# Designing a small helical binder for a basic, histidine-rich loop site on a Planctomycetota phosphoesterase

The site is awkward because several kinds of chemistry crowd together. The target, a phosphoesterase from Planctomycetota, presents mostly loops here. They are rich in arginine and histidine, with a small greasy patch of alanine and valine among them and a couple of acidic residues nearby. A binder has to answer the positive charge, cover the greasy patch, and avoid setting its own arginines against the target's.

The binder is a 63-residue, three-helix miniprotein. Structures and binding effects here are all computed, not measured, so experiments could disagree.

Target: MGDGSDLPTGLLGIVSDTHDNEAAVAQAVTILRQRGVRDLVHCGDVIVASTLELFRGFRFRVCLGNNDSARELSAAADRLGGAYAERLDLKIGGKRIFVAHGDREGPLEKALKSGDFDYVLYGHSHRRDDRRIGRTRLINPGALYRAVSHTFALLDLATDQLETIEVD

Starting binder: QRRRISEADFRRLARAVLERLRRRRGAGVSEDRIQEFANRAFDVFERLGRSASELERFLREER

Computed backbone of the complex, before any changes:
Amino acid sequence: MGDGSDLPTGLLGIVSDTHDNEAAVAQAVTILRQRGVRDLVHCGDVIVASTLELFRGFRFRVCLGNNDSARELSAAADRLGGAYAERLDLKIGGKRIFVAHGDREGPLEKALKSGDFDYVLYGHSHRRDDRRIGRTRLINPGALYRAVSHTFALLDLATDQLETIEVD
Amino acid sequence: QRRRISEADFRRLARAVLERLRRRRGAGVSEDRIQEFANRAFDVFERLGRSASELERFLREER
């Protein structure tokens, strides 16, 4: 155990559309570890299952993107102790969080209309998004591939503060 | 069969994309809408036989 950075901080790391850009993922992971983040969500389009190796040590969860192999992703997540699902319904820090990739509008629309979630997280568009729809905050962290700026996000679940971080 | 554009044509077209991105930023267009335009550019270049990584590298190195 290190200094205060090992304490639960209520931070959730949000990454999406990483594809084969492991260098950018490594930068993001380095920052997340330095910030003491334990919970990490990937909003889909991992593509290269070995990328999940970089998430070792996090309590990570991955949803299915339109370019992913479900078989490969689930196998890698299982081996590394993470979780995989087509769509995620999570409880973290007293918050209920829905995650879907966003290649199909229906699941996101249904989650938003339900009013059941504090947060809805998505990817796919490679575009950052931060909107409030009713009681729900809708967030896209941006992408680490096919993007003018590679970004990921940190969400403080206790304070509802979102920080977007750019990497190379 | 698919044709790959030449390096010269790639650089000319990529520079045009870069200049358009610069103009949009100068006009105060949000980064989100900048990326929206870039998505279309990435699609075009892939159809021209040039990878997204090639365009990304150009845009980052020339900005």
């Amino acid at each position: 155990m290190g200094d205060g950075s090992d304490l639960p901080t209520g931070l959730l790391g949000i990454v999406s559309d990483t594809h084969d850009n492991e260098a950018a993922v490594a930068q993001a992971v380095t920052i997340l570890r330095q910030r003491g983040v334990r919970d990490l969500v990937h909003c889909g389009d991992v593509i290269v299952a070995s990328t999940l190796e970089l998430f070792r040590g996090f309590r990570f969860r991955v949803c299915l993107g339109n370019n992913d192999s479900a078989r490969e992703l689930s196998a890698a997540a299982d081996r590394l102790g993470g979780a995989y699902a087509e769509r995620l319904d999570l409880k973290i820090g007293g918050k209920r969080i829905f995650v879907a990739h966003g290649d199909r509008e229906g699941p996101l629309e249904k989650a938003l209309k339900s009013g059941d979630f504090d947060y809805v997280l998505y990817g796919h568009s490679h575009r950052r998004d931060d909107r409030r729809i009713g009681r729900t905050r809708l967030i896209n962290p941006g992408a680490l591939y096919r993007a003018v700026s590679h970004t990921f996000a940190l969400l403080d679940l206790a304070t509802d503060q979102l920080e977007t971080i750019e990497v190379d | 069969q698919r044709r790959r554009i030449s390096e010269a044509d790639f650089r000319r077209l990529a520079r045009a994309v870069l200049e358009r991105l610069r103009r949009r930023r100068g006009a105060g267009v949000s980064e989100d809408r900048i990326q929206e335009f870039a998505n279309r550019a990435f699609d075009v270049f892939e159809r021209l036989g040039r990878s997204a990584s090639e365009l990304e590298r150009f845009l980052r190195e020339e900005r």

Each round changes the parent, meaning the best design so far. The starting parent has no reliably predicted placement on the target, so its contacts can't be listed.

## 1. F42→I, E46→T and R60→A

F42 and E46 sit on binder helix 2, and R60 on helix 3. The mutations trade an aromatic for a branched aliphatic and remove two charges. Together they are predicted to be damaging, and the parent stays. Neither version has a trustworthy placement, so the contacts can't say which change matters.

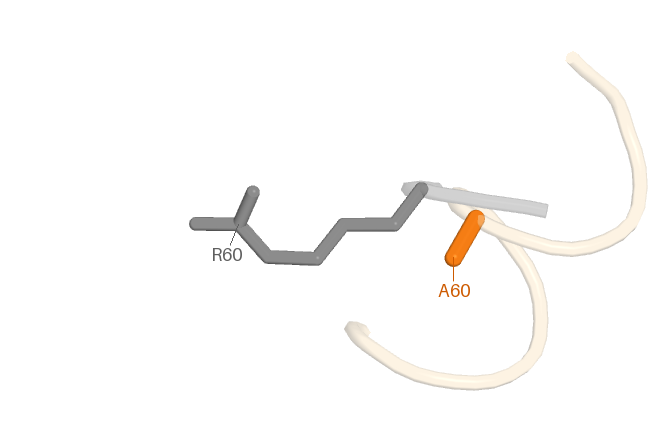
Close-up of R60→A, with the old side chain gray and the new one orange (target residues would be blue, but none is close enough to draw); the old binder is laid onto the new pose. Here and below, any dashes link polar atoms that lie close in one sampled model; the text follows the consensus of the predictions, so the two can differ.

## 2. D32→E, A38→E and F42→N

All three positions are on helix 2. D32→E lengthens an acid, A38→E puts a charge on a small residue, and F42→N swaps a greasy ring for a polar group. The set is disfavored by the calculation, so the parent is kept. With the interface still unresolved, no contact explains the result.

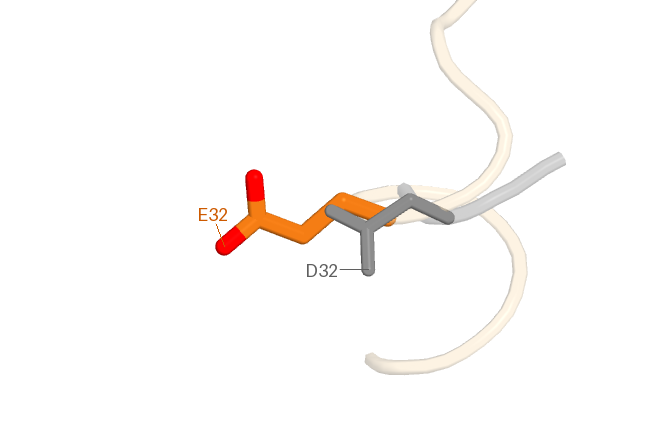
Close-up of D32→E, the old binder laid onto the new pose, with no target residue close enough to draw.

## 3. Q35→D and E36→Y

These neighbors on helix 2 change character: Q35 gains a negative charge while E36 loses one and becomes aromatic. Predicted affinity is lower for the pair, and the parent is unchanged. Again there are no dependable contacts, before or after, to account for it.

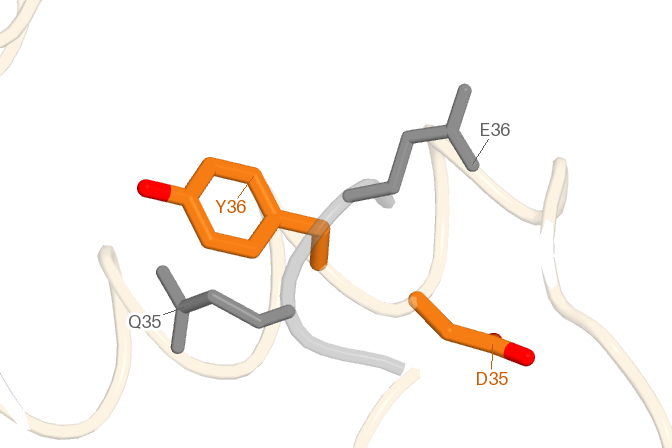
Close-up of Q35→D and E36→Y, the old binder laid onto the new pose, with no target residue close enough to draw.

## 4. A16→P, D32→E and F42→Y

A16 is in helix 1; the other two are in helix 2. This combination is expected to reduce affinity, and it is dropped. One possible reason is the proline, which generally disrupts a helix when placed inside one. The contacts can't test that, and the other two mutations may contribute.

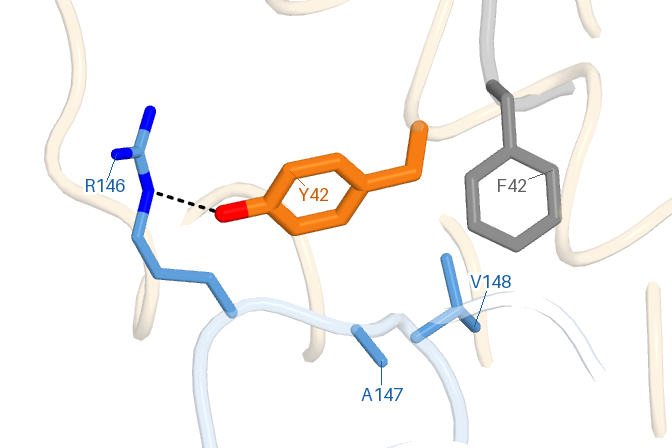
Close-up of F42→Y near target residues R146, A147 and V148, the old binder laid onto the new pose.

## 5. R25→E, E36→N and E56→D

R25 is on helix 1, E36 on helix 2 and E56 on helix 3. One charge is reversed, one is removed, and one acid is shortened. Predicted binding is reduced, and the parent survives. The placement remains uncertain, so the blame can't be divided.

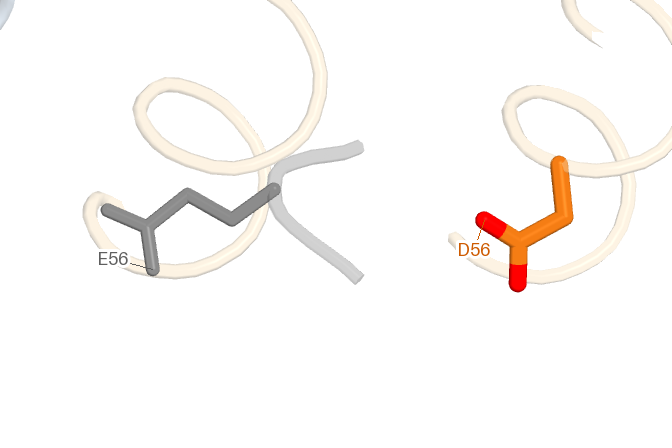
Close-up of E56→D, the old binder laid onto the new pose, with no target residue close enough to draw.

## 6. R20→E, V29→A and D32→S

R20 is on helix 1, V29 in a loop, and D32 on helix 2. This set is predicted to be strongly advantageous, and it becomes the new parent. The placement is now confident. S32 hydrogen-bonds to the target's R127 through its backbone and makes a further hydrogen bond to the same residue, while E20 and A29 have no steady target contact. Serine's small polar side chain probably suits this spot, but the three changes arrive together and the old contacts are unknown, so S32 can't claim the whole gain.

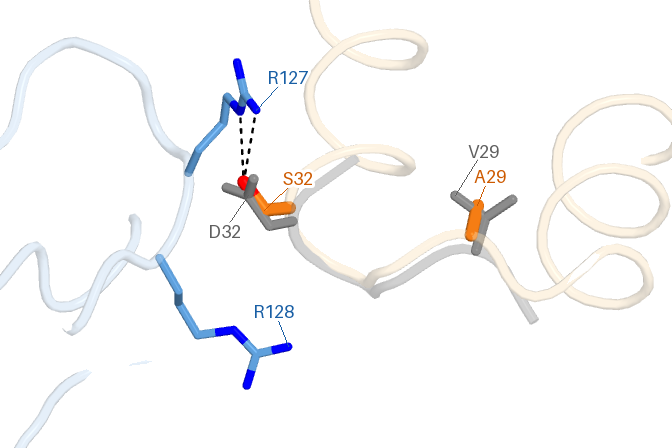
Close-up of D32→S and V29→A, with target residues R127 and R128.

## 7. E36→L and F42→L

With the interface visible, both positions on helix 2 prove to be in use. The double mutation is strongly disfavored by the calculation, so E36 and F42 stay. In the parent, E36 lies against the target's R127 and forms a salt bridge with it, while F42 covers R146 and A147. Leucine can't supply E36's negative charge, which probably contributes. The variant has no reliable placement, and the pair doesn't separate the two effects.

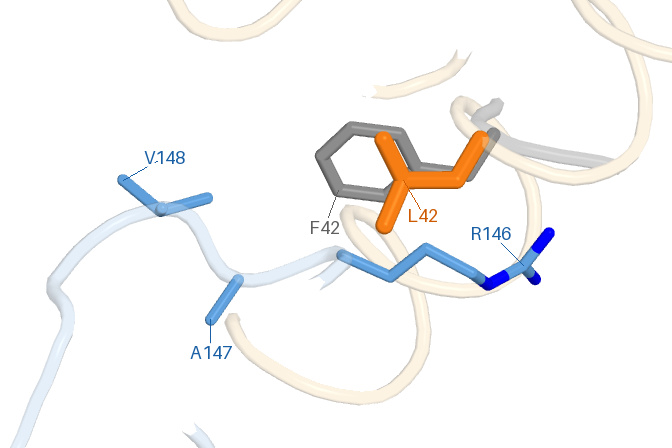
Close-up of F42→L near target residues R146, A147 and V148, the variant laid onto the earlier design's pose.

## 8. L21→I and I34→V

L21 on helix 1 and I34 on helix 2 both graze the target's V148. These are conservative swaps between greasy side chains, and the pair is predicted to be advantageous. The parent now carries I21 and V34. Both residues still touch V148 only lightly, so the contacts don't explain the gain. They do show that the greasy character facing V148 is kept.

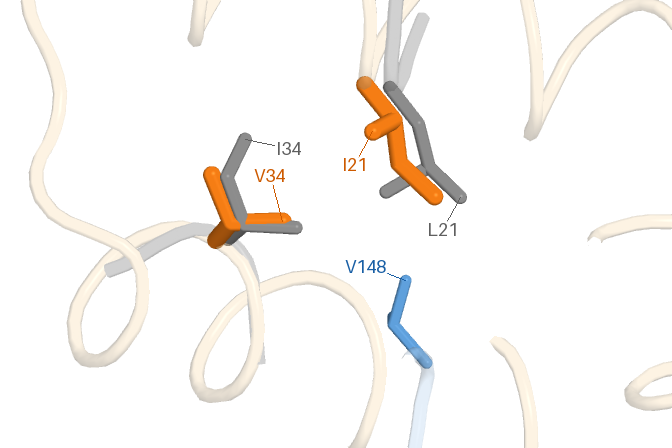
Close-up of L21→I and I34→V beside target residue V148.

## 9. A38→F and E56→V

A38, on helix 2, lightly meets V148. E56, on helix 3, is busier: its side chain hydrogen-bonds to the backbone of R146 and A147 and to H150, which it also lies against. Predicted affinity is much lower with both mutations, and the parent holds. Valine can't make E56's hydrogen bonds, a likely part of the loss. The bulk of phenylalanine at 38 may also hurt, but the variant has no dependable pose to show it.

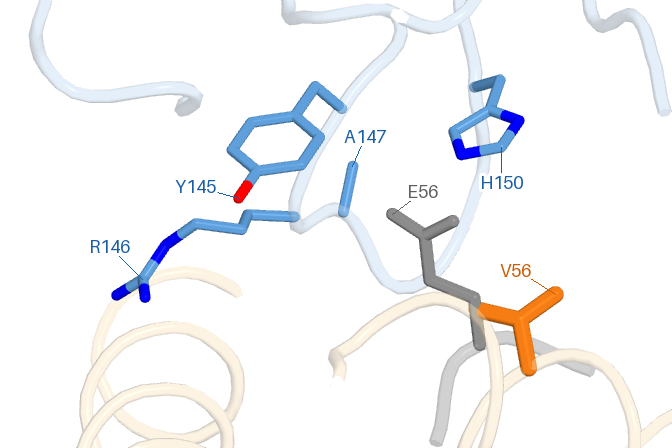
Close-up of E56→V near target residues Y145, R146, A147 and H150, the variant laid onto the earlier design's pose.

## 10. S32→G, R33→E and L55→F

S32 and R33 are on helix 2, and L55 is on helix 3. The trio is expected to reduce affinity, so it isn't carried forward. S32's hydrogen bonds to R127 give way to a faint brush of G32 against R127 and R128. R33's slight contact with R127 disappears, and position 55 has no steady contact either way. Elsewhere, binder L59 settles on V148 and binder R63 pairs with the target's D168, yet these gains don't rescue the prediction. Losing the serine's polar side chain is a plausible cause.

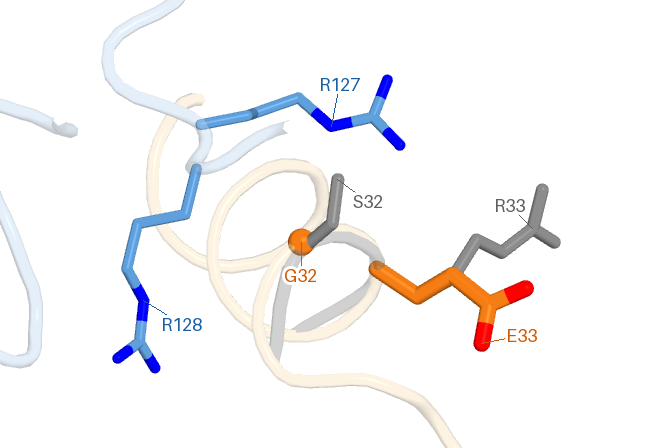
Close-up of S32→G and R33→E near target residues R127 and R128.

## 11. E31→L and F42→A

Both residues are on helix 2, with E31 against the target's R128 and F42 over R146 and A147. Predicted binding is greatly reduced, and the parent stays. One mutation removes a negative charge beside an arginine, and the other strips away most of a large greasy side chain. Either could matter; the confident placement is lost, so their shares stay unknown.

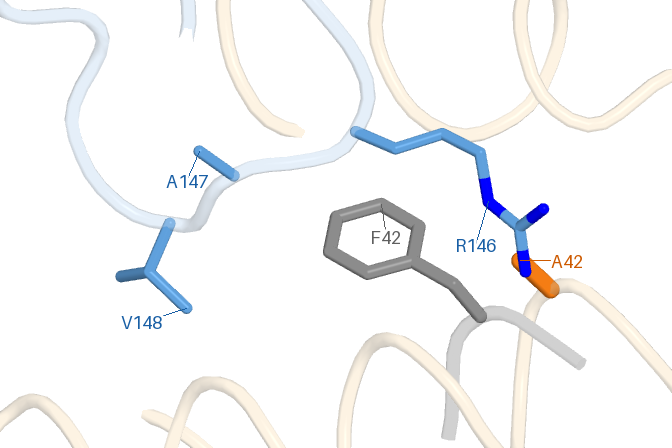
Close-up of F42→A near target residues R146, A147 and V148.

## 12. R24→L, R33→E and A38→G

R24 is on helix 1, while R33 and A38 are on helix 2. This set is favored by the calculation and becomes the parent. The direct contacts hardly move: position 24 has none that is steady, E33 still skims R127, and G38 still skims V148. Binder V34 now sits more firmly on V148, although N39 loses a backbone hydrogen bond to R146. An acid near R127 makes sense by charge, but R33→E also appeared in round 10's losing set, so it can't be credited alone.

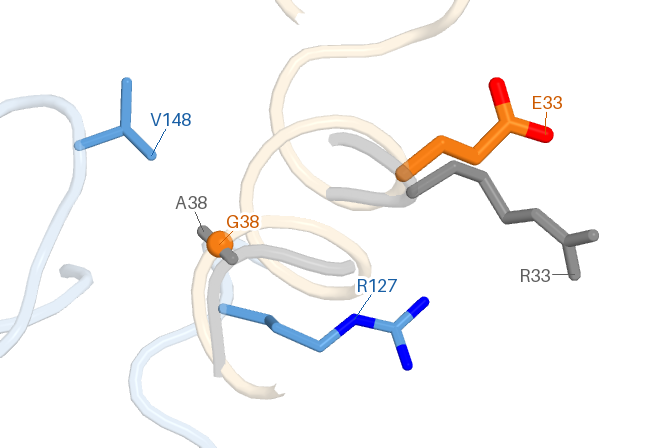
Close-up of R33→E and A38→G near target residues R127 and V148.

## 13. E31→R, E36→L and E56→L

This set removes three acids, two on helix 2 and one on helix 3. It is predicted to be severely damaging, and the parent remains. E31 lies on R128, E36 pairs with R127, and E56 hydrogen-bonds to H150 and to the backbone of R146 and A147. Giving up negative charge against so basic a surface is the likely problem, though no single change is isolated.

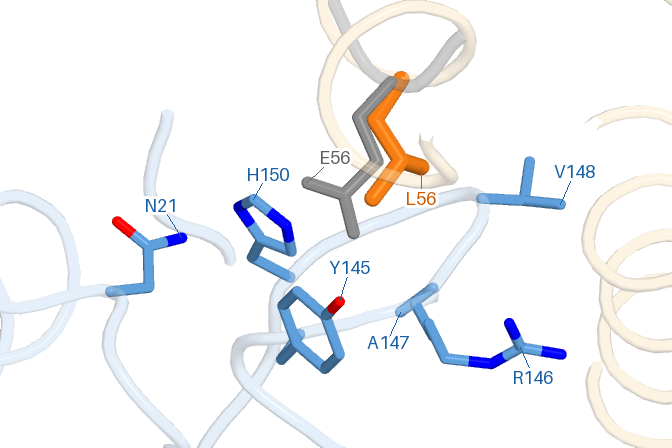
Close-up of E56→L near target residues N21, Y145, R146, A147, V148 and H150, the variant laid onto the earlier design's pose.

## 14. R25→N, E31→K and R60→K

Here R25 is on helix 1, E31 on helix 2 and R60 on helix 3. Predicted affinity is far lower, so the set is rejected. R25's light touch on V148 and S149 vanishes, and K31 meets R128 only faintly, where E31 had rested against it. K60 stays on D168, as R60 did. Like charges at K31 and R128 probably repel, but R25→N may also contribute.

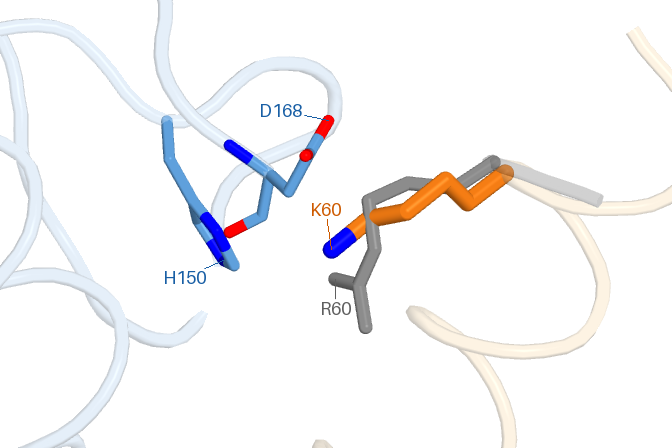
Close-up of R60→K near target residues H150 and D168.

## 15. Q35→N and E36→Q

On helix 2, Q35 lies over H126, R127 and A147, and its side chain hydrogen-bonds to the backbone of R146 and V148. E36 pairs with R127. The calculation strongly disfavors this modest-looking double mutation, and the parent is retained. Asparagine is shorter than glutamine, and Q36 is similar in size to glutamate but uncharged. Lost reach and lost charge are both plausible causes, and the pair can't rank them.

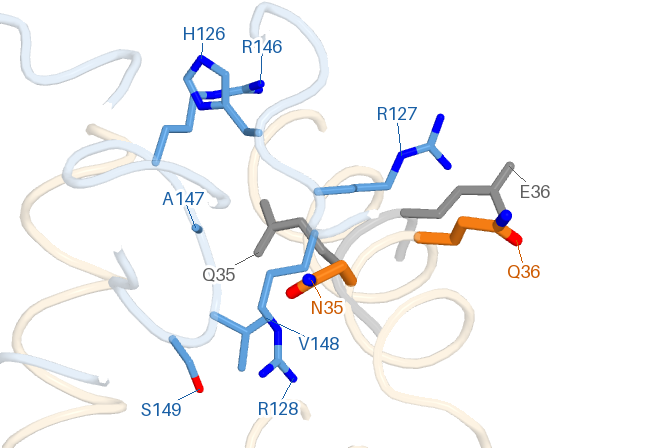
Close-up of Q35→N and E36→Q near target residues H126, R127, R128, R146, A147, V148 and S149.

## 16. I21→K, S32→Y and F42→W

I21 on helix 1 now rests on V148, S32 on helix 2 hydrogen-bonds to R127, and F42 covers R146 and A147. Together the mutations are predicted to be highly damaging, and the parent stands. Lysine places a charge against a greasy valine, which is a likely fault. The two larger aromatics may not fit either, but the lost placement hides the details.

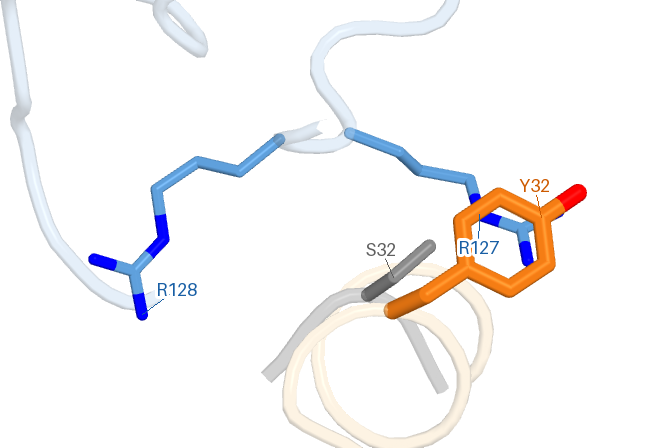
Close-up of S32→Y near target residues R127 and R128, the variant laid onto the earlier design's pose.

## The final design

The best design is the parent from round 12, carrying R20→E, L21→I, R24→L, V29→A, D32→S, R33→E, I34→V and A38→G. It is predicted to be far better than the start, with a confident interface.

Final binder: QRRRISEADFRRLARAVLEEIRRLRGAGASESEVQEFGNRAFDVFERLGRSASELERFLREER

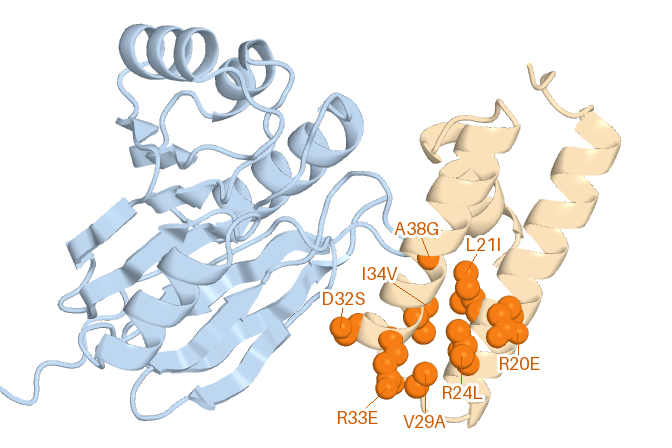
The whole final complex, target pale blue and binder pale orange, with the side chains that differ from the start as orange spheres.

## What this target wants from a binder

The predictions favor acids on helix 2 facing the arginines: E31 at R128, E36 at R127, and D43 and E46 at R146. Every replacement tried at E31 or E36 fell in a losing set, including the uncharged E36→Q, so keep the charge there. Position 32 favors serine; glutamate, glycine and tyrosine all appeared in losing sets.

Q35 and E56 serve the loop backbone through side-chain hydrogen bonds, and even their shorter relatives, asparagine and aspartate, sat in losing sets. F42 covers R146 and A147, and none of six replacements, aromatic or not, came through. Near V148, the predictions favor modest greasy residues at 21 and 34 and something small at 38. On helix 3, R60 suits the acidic D168.

Avoid adding positive charge opposite R128 or V148, and avoid bulk at 38. Nearly all of this comes from combined mutations, so treat each position as a well-supported suspicion and test it singly.